# Mutating a nanobody against rodent beta-microseminoprotein

The target is rodent beta-microseminoprotein, a small secreted protein rich in disulfide bonds. The site addressed here consists of beta strands and neighboring loops, and the binder is a nanobody, a single antibody domain with the binding loops CDR1, CDR2 and CDR3.

Target sequence: MKALLGSFVVLATFMTSCNAQCYFIPGTEPGMNLNDECQDIDGAKYPVHKTWQTENCFECTCNEEGIQCCNKVPVPSGYDRLNCKTIFYKENCTYSVVERDDPGKTCDVSNWVL

Starting nanobody sequence: QVQLVESGGGLVQAGGSLRLSCAASGYTSSIKLMGWFRQAPGKEREGVAAMNLERDAYLYADSVKGRFTISRDKGKNTVYLQMDSLKPEDTATYYCAALPSLFSLENVLQWGQGTQVTVSS

Modelled complex:
Amino acid sequence: MKALLGSFVVLATFMTSCNAQCYFIPGTEPGMNLNDECQDIDGAKYPVHKTWQTENCFECTCNEEGIQCCNKVPVPSGYDRLNCKTIFYKENCTYSVVERDDPGKTCDVSNWVL
Amino acid sequence: QVQLVESGGGLVQAGGSLRLSCAASGYTSSIKLMGWFRQAPGKEREGVAAMNLERDAYLYADSVKGRFTISRDKGKNTVYLQMDSLKPEDTATYYCAALPSLFSLENVLQWGQGTQVTVSS
């Protein structure tokens, strides 16, 4: 029972992580930084191997080459773009799709991507 | 009000190169980043590359890492996107964007009108 549940969870996690939108912030020097830290695009410093979450819900990791950040929030992709719009709720790290003329009403979403 | 004007798009064969330019004019005191997003038909607009206007700091989408280079003209508010080793998957409308911080769609203060890049096989 526990082994089957663990295998299912691993498969689902693998599938979602393969589709994440990611970006990279290069280090300032070629090769290893002797201070063992990264700087993000705004100049904030993080030690090598640290993982953190940005205000826009990306998960970032500092490594020897720079910072790698990946989106962990599903993005709606299957909806009526003419009559609907997306709203990002930063506090909950979620999207909603709502009617342009009546944001109190949600739109159908047929597909979400990570 | 800041205004952004893109140029340099066009039709190119796979493996080829293009250089996009984005000139900013008007009030810019709240802008810390300039960069590029792109949108293919039927897809959401996605980030491509950005740079900090006050520091030597850059950001690239993983899909363009090692192929695209963002740069700027010192003393002017003009950024460039050098696009090398172009693939059909790079076909999109490319939008210049100005941001106060954090490179994301939600933070964009001003968009350009967009320039089309088409990469044929």

Residues are numbered sequentially along each chain, not by an antibody convention. All structures and outcomes here come from computation, and none from measurement.

In the starting model, the nanobody's framework residues Tyr60 and Asp62 form backbone hydrogen bonds with the target strand at Phe24 and Cys22. Nearby, the target's loop residue Ile41 meets the nanobody's Leu33, Asn52, Ala57 and Leu59. Each candidate is a mutation of the working design, meaning the best nanobody so far.

1. The first candidate has phenylalanine in place of Leu59, a CDR2 residue that rests against the target's Tyr23, Ile25 and Ile41. It is predicted to bind far worse and is set aside. No reliable pose emerges, so the cause is uncertain, but the rigid ring may be too bulky for the space that leucine fills.

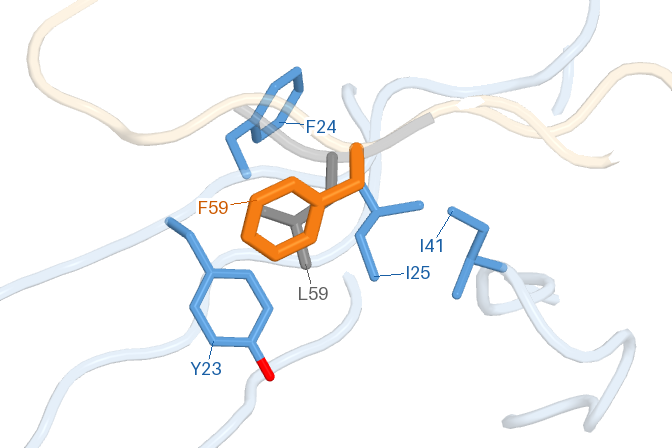
Phenylalanine (orange) in place of Leu59 (gray), with the target's Tyr23, Phe24, Ile25 and Ile41 in blue. The close-ups each come from a single predicted structure, whose polar contacts are dashed; the discussion ignores those that don't recur across predictions.

2. Aspartate goes in place of Tyr58, which sits in CDR2 and only grazes the target's Phe24, Ile25, Pro26 and Ile41. Predicted binding is about the same, so tyrosine stays. Aspartate is just as peripheral, although the nanobody's Asn52 now packs against the target's Ile41. The aromatic ring seems to contribute little.

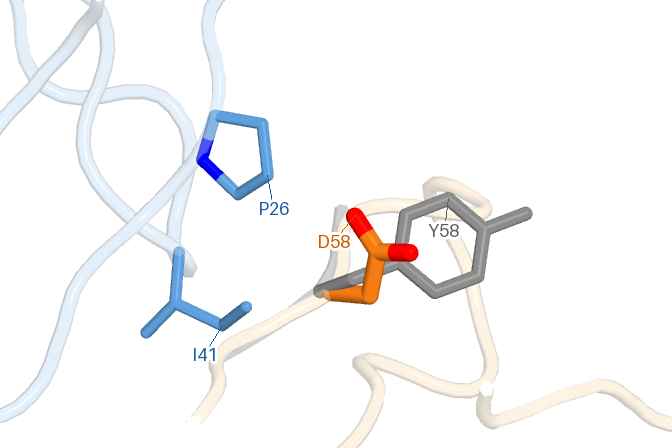
Aspartate in place of Tyr58, with the target's Pro26 and Ile41.

3. In CDR3, valine is tried in place of Leu102, which lies against the target's Glu55. The prediction hardly moves, and leucine is retained. The shorter valine gives up that contact and just brushes the target's Asn56, suggesting that hydrophobic packing against this charged loop residue is worth little.

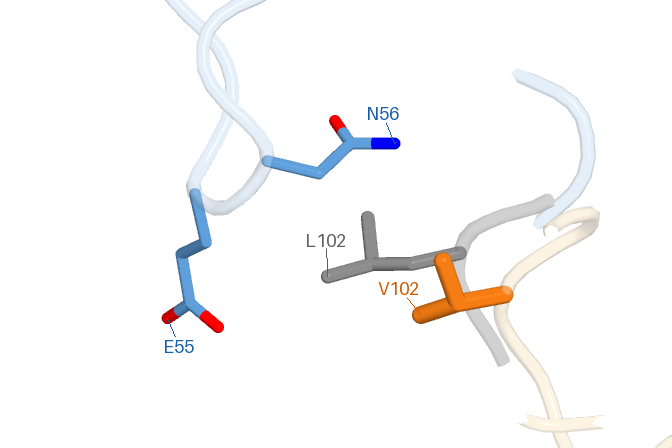
Valine in place of Leu102, with the target's Glu55 and Asn56.

4. This candidate carries arginine in place of Tyr58, at the fringe of the target's Phe24 to Pro26 stretch and Ile41. It is predicted to bind about as well and is not adopted. Arginine makes the same glancing contacts, while the nanobody's Leu59 loses its packing with the target's Ile41. Tolerance of either charge suggests that position 58 faces mostly solvent.

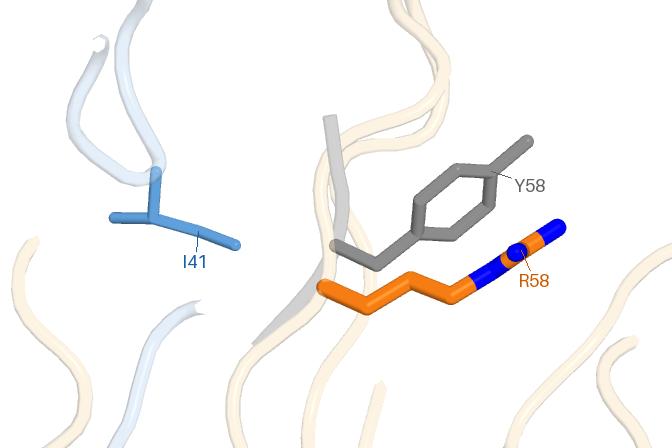
Arginine in place of Tyr58, with the target's Ile41.

5. Leucine goes in place of Met51, a CDR2 residue in marginal contact with the target's Ile41. Predicted binding is essentially unchanged, and methionine stays. Leucine is equally marginal, so the exchange of similar hydrophobic side chains probably leaves the binding surface much as it was.

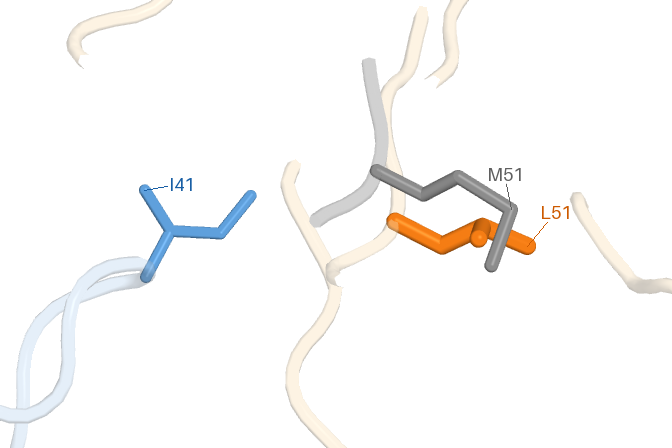
Leucine in place of Met51, with the target's Ile41.

6. Next comes tyrosine in place of Asn52, the CDR2 residue that hydrogen bonds to the backbone of the target's Ile41. The mutation is predicted to weaken binding greatly and is discarded. The complex has no dependable pose. A plausible reason is that tyrosine cannot reproduce the small amide's bond and crowds the target loop.

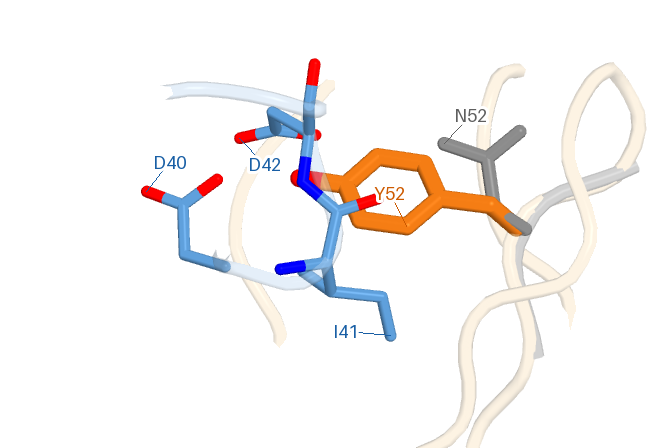
Tyrosine in place of Asn52, laid onto the working design's pose, with the target's Asp40, Ile41 and Asp42.

7. Valine is tried in place of Ala57, whose methyl group in CDR2 touches the target's Ile41. This candidate is predicted to bind better and becomes the working design. Valine keeps that contact and also reaches the target's Gln39, which loses its hydrogen bond to the nanobody's Arg55. The added packing apparently outweighs the lost bond.

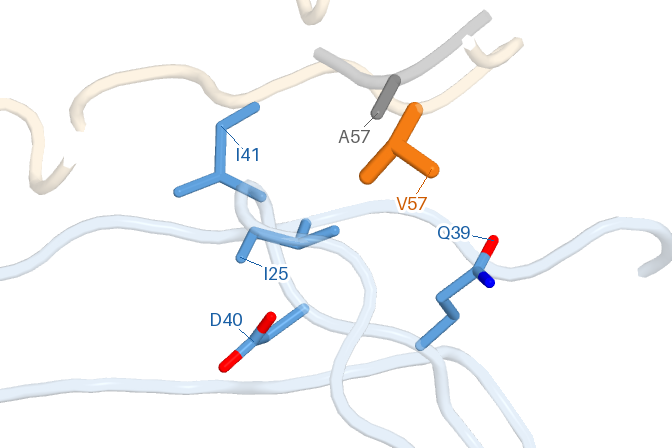
Valine in place of Ala57, with the target's Ile25, Gln39, Asp40 and Ile41.

8. Isoleucine goes in place of Leu59, amid the target's Tyr23, Ile25 and Ile41. The mutation is predicted to weaken binding, so leucine remains. Isoleucine touches the same residues, and the contacts alone do not explain the loss. Its branch lies nearer the backbone and may fit this patch less well.

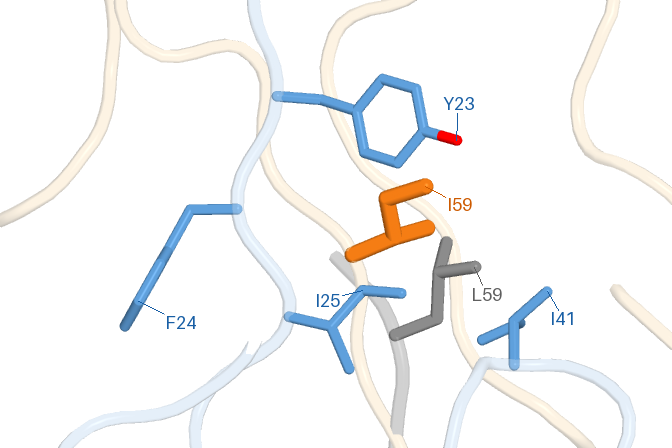
Isoleucine in place of Leu59, with the target's Tyr23, Phe24, Ile25 and Ile41.

9. The next candidate has arginine in place of Ser104, a CDR3 residue that skims the target's Asn56. It is predicted to bind about equally well, and serine is kept. Arginine packs against the target's Asn56, Phe58 and Phe88 and hydrogen bonds to its Asn71, Tyr95 and Asn56 backbone. The nanobody's Glu106 also gains contacts with Phe88 and Tyr95. Why these bring no benefit is unclear, though the cost of immobilizing and desolvating arginine may offset them.

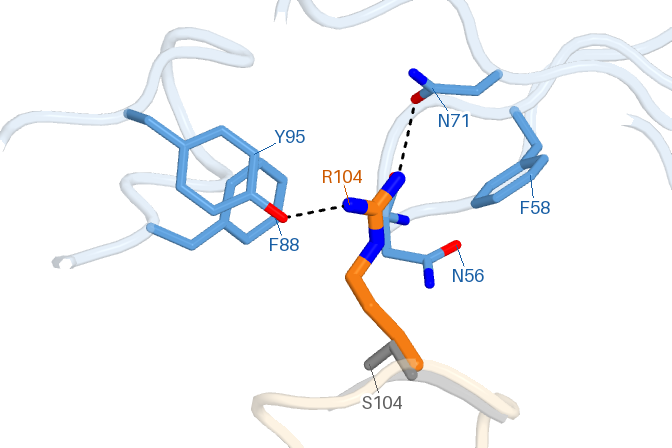
Arginine in place of Ser104, with the earlier binder laid onto the new pose near the target's Asn56, Phe58, Asn71, Phe88 and Tyr95.

10. Arginine goes in place of Ser101, a CDR3 residue that skims the target's Asp42. The mutation is predicted to strengthen binding and joins Val57 in the working design. Arg101 forms a salt bridge with the target's Glu55, and the nanobody's Glu106 gains one with the target's Lys90. The long, positive side chain probably helps by reaching an acidic group that serine cannot.

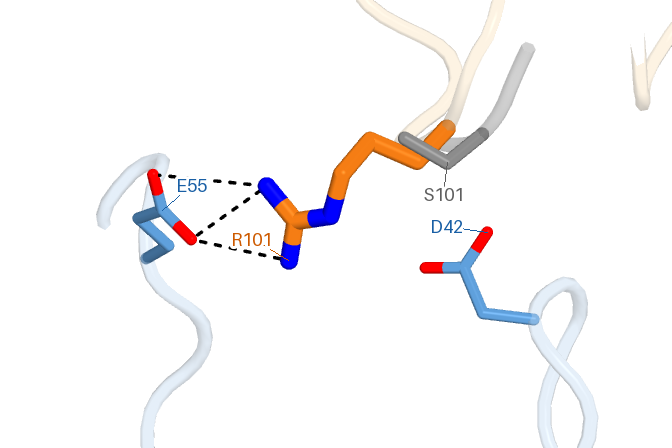
Arginine in place of Ser101, with the target's Asp42 and Glu55.

11. In CDR1, histidine is tried in place of Leu33, which leans on the target's Ile41. The candidate is predicted to bind much worse and is dropped. Histidine still touches Ile41 and hydrogen bonds to the target's Asp42. However, the nanobody's Leu102 loses a backbone hydrogen bond to Asp42, and its Val57 and Leu59 lose packing with the target's Gln39 and Ile41, respectively. The polar ring seems to disturb the fit around this loop.

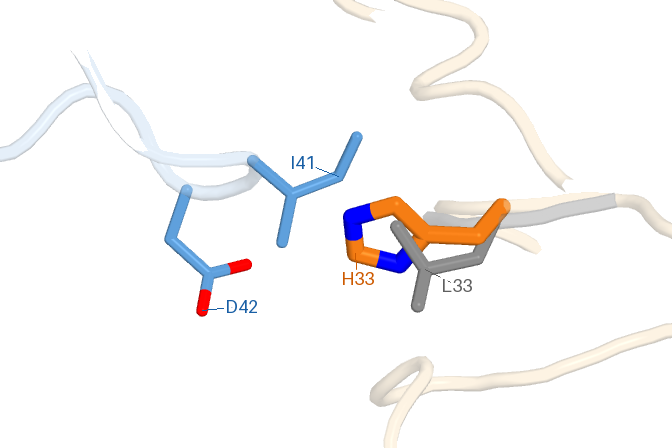
Histidine in place of Leu33, with the earlier binder laid onto the new pose near the target's Ile41 and Asp42.

12. Tryptophan in place of Leu33 alters the same contact with the target's Ile41. It is predicted to weaken binding severely, and leucine stays. The nanobody adopts a different pose, with tryptophan against the target's Pro74. The large indole probably cannot fit beside Ile41.

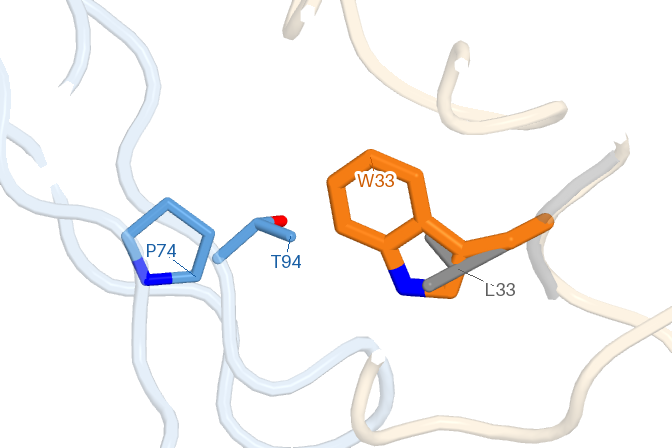
Tryptophan in place of Leu33, with the earlier binder laid onto the new pose near the target's Pro74 and Thr94.

13. Phenylalanine in place of Leu59 is now tried alongside Val57 and Arg101, with the leucine still contacting the target's Tyr23, Ile25 and Ile41. The candidate is predicted to bind far worse and is rejected. Again there is no trustworthy pose, which supports the inference that this patch suits leucine's shape in particular.

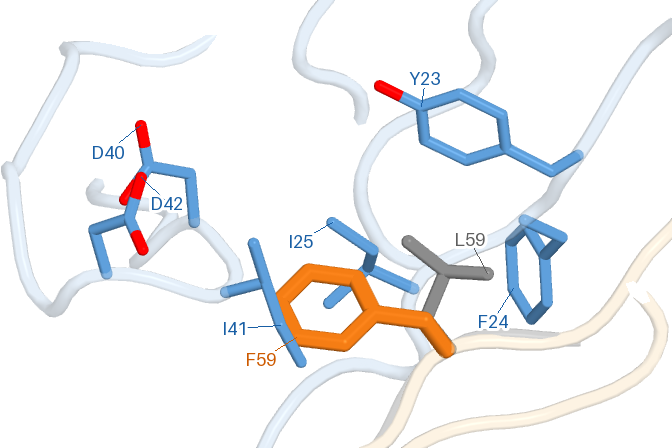
Phenylalanine in place of Leu59, laid onto the working design's pose, with the target's Tyr23 to Ile25 and Asp40 to Asp42.

14. Asparagine goes in place of Glu106, the CDR3 residue that forms a salt bridge with the target's Lys90. Predicted binding holds steady, and glutamate is retained. Asparagine makes no lasting target contact, so the bridge appears dispensable. The gain in candidate 10 therefore more likely comes from Arg101's own interaction.

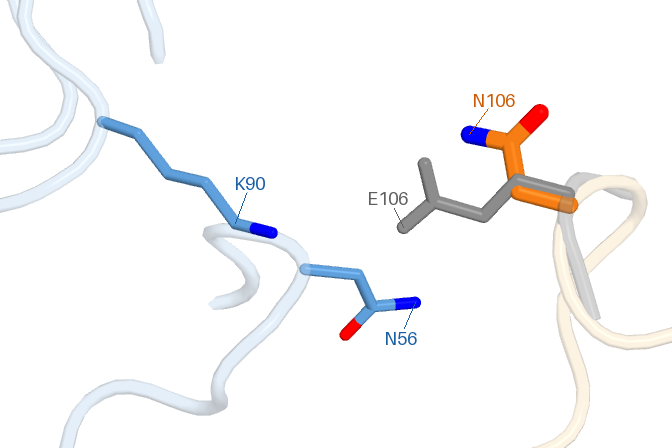
Asparagine in place of Glu106, with the target's Asn56 and Lys90.

15. This candidate has phenylalanine in place of Tyr58, which lightly touches the target's Phe24, Ile25, Pro26 and Ile41. It is predicted to bind much as before and is not carried forward. The contacts remain faint without the hydroxyl, as expected of a side chain outside the interface core.

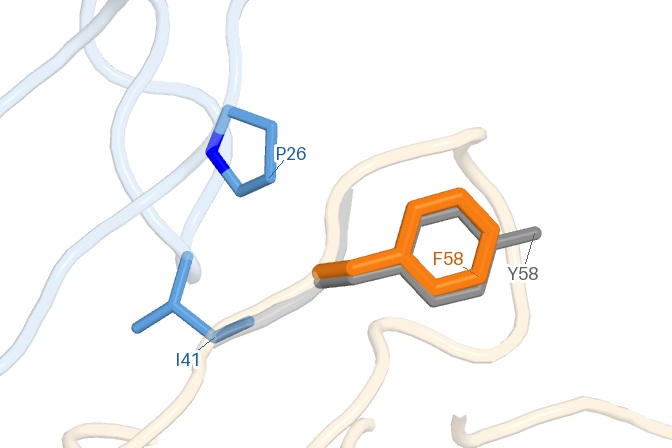
Phenylalanine in place of Tyr58, with the target's Pro26 and Ile41.

16. Isoleucine is tried in place of Leu33, against the target's Ile41. There is no appreciable change in predicted binding, so leucine stays. Isoleucine preserves the packing. Taken with histidine and tryptophan, this suggests that position 33 needs a medium-sized aliphatic side chain but accepts either branching pattern.

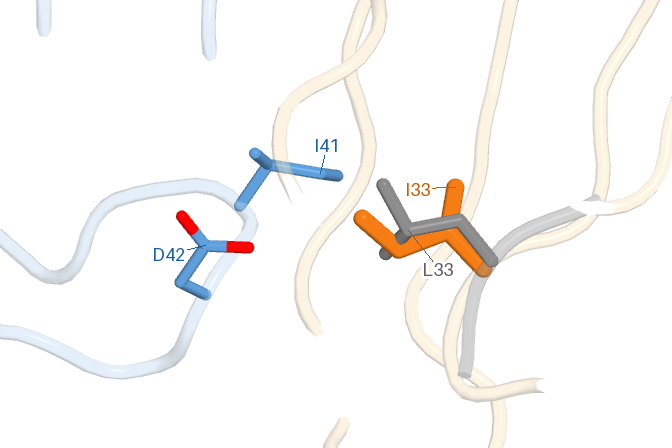
Isoleucine in place of Leu33, with the target's Ile41 and Asp42.

17. Aspartate goes in place of Glu106, the salt bridge partner of the target's Lys90. The candidate is predicted to bind about the same, and the working design stands. The shorter acid scarcely reaches Lys90, another sign that this pairing adds little, perhaps because water competes for both charges.

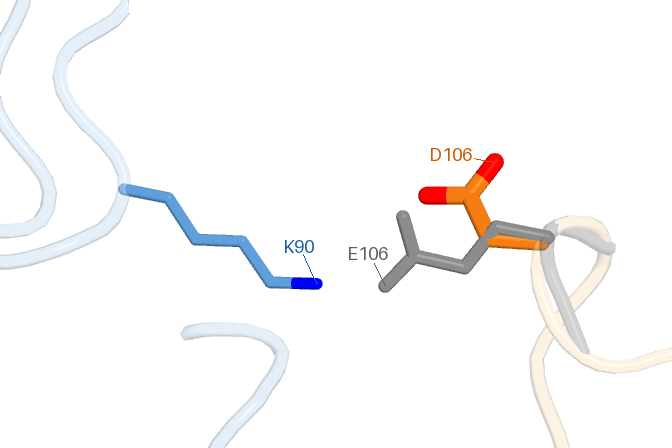
Aspartate in place of Glu106, with the earlier binder laid onto the new pose near the target's Lys90.

18. Glycine is tried in place of Val57, which packs against the target's Gln39 and Ile41. The mutation is predicted to weaken binding, so valine is kept. Glycine hardly touches Ile41, and the nanobody's Leu59, Leu102 and Glu106 lose their respective contacts with the target's Ile41, Asp42 and Lys90. The nanobody's Asn52 and Arg55 pick up contacts with Asp42, and Arg55 regains its hydrogen bond to Gln39, but these apparently cannot replace valine's nonpolar bulk.

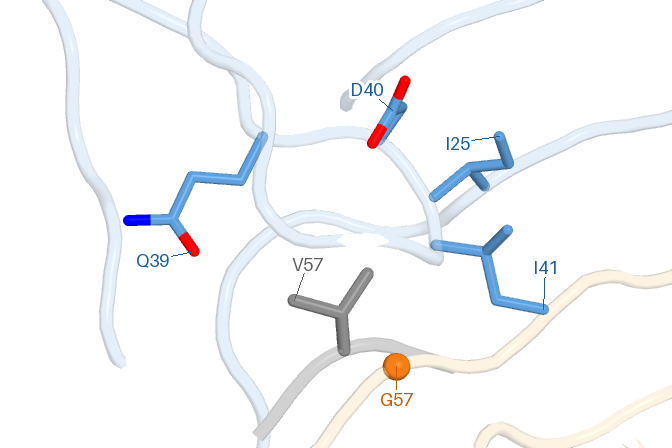
Glycine in place of Val57, with the target's Ile25, Gln39, Asp40 and Ile41.

The best design overall is candidate 10, with valine in place of Ala57 and arginine in place of Ser101. It is predicted to bind far better than the starting nanobody, and its interface is modelled with moderate confidence.

Final nanobody sequence: QVQLVESGGGLVQAGGSLRLSCAASGYTSSIKLMGWFRQAPGKEREGVAAMNLERDVYLYADSVKGRFTISRDKGKNTVYLQMDSLKPEDTATYYCAALPRLFSLENVLQWGQGTQVTVSS

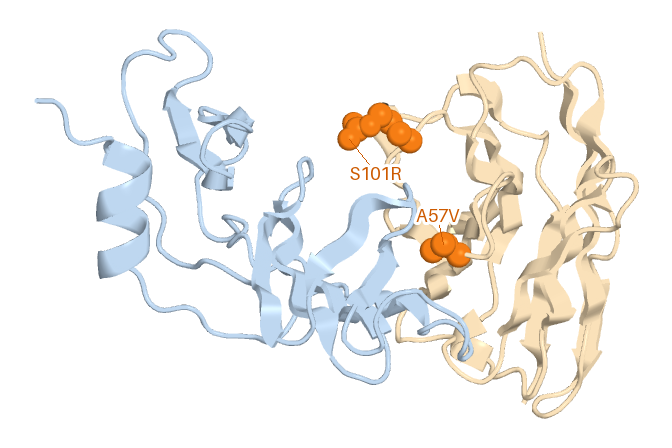
The final complex, with the target in pale blue, the nanobody in pale orange and its Val57 and Arg101 side chains as orange spheres.

The predictions favor a binder that surrounds the target's Ile41 with closely fitting aliphatic side chains: leucine or isoleucine at 33, valine at 57 and leucine at 59. They also favor keeping asparagine at 52 to bond with the Ile41 backbone, and placing arginine at 101 to pair with the target's Glu55. The nanobody's Tyr60 and Asp62 retain their backbone bonds to the target strand, although no mutation tests their importance.

Nanobody positions 51, 58, 102, 104 and 106 tolerate the substitutions tried without predicted gain, even where new contacts appear. The choices to avoid, according to the predictions, lie around the target's Ile41: glycine at 57, isoleucine at 59 and, above all, aromatic rings at 33, 52 or 59.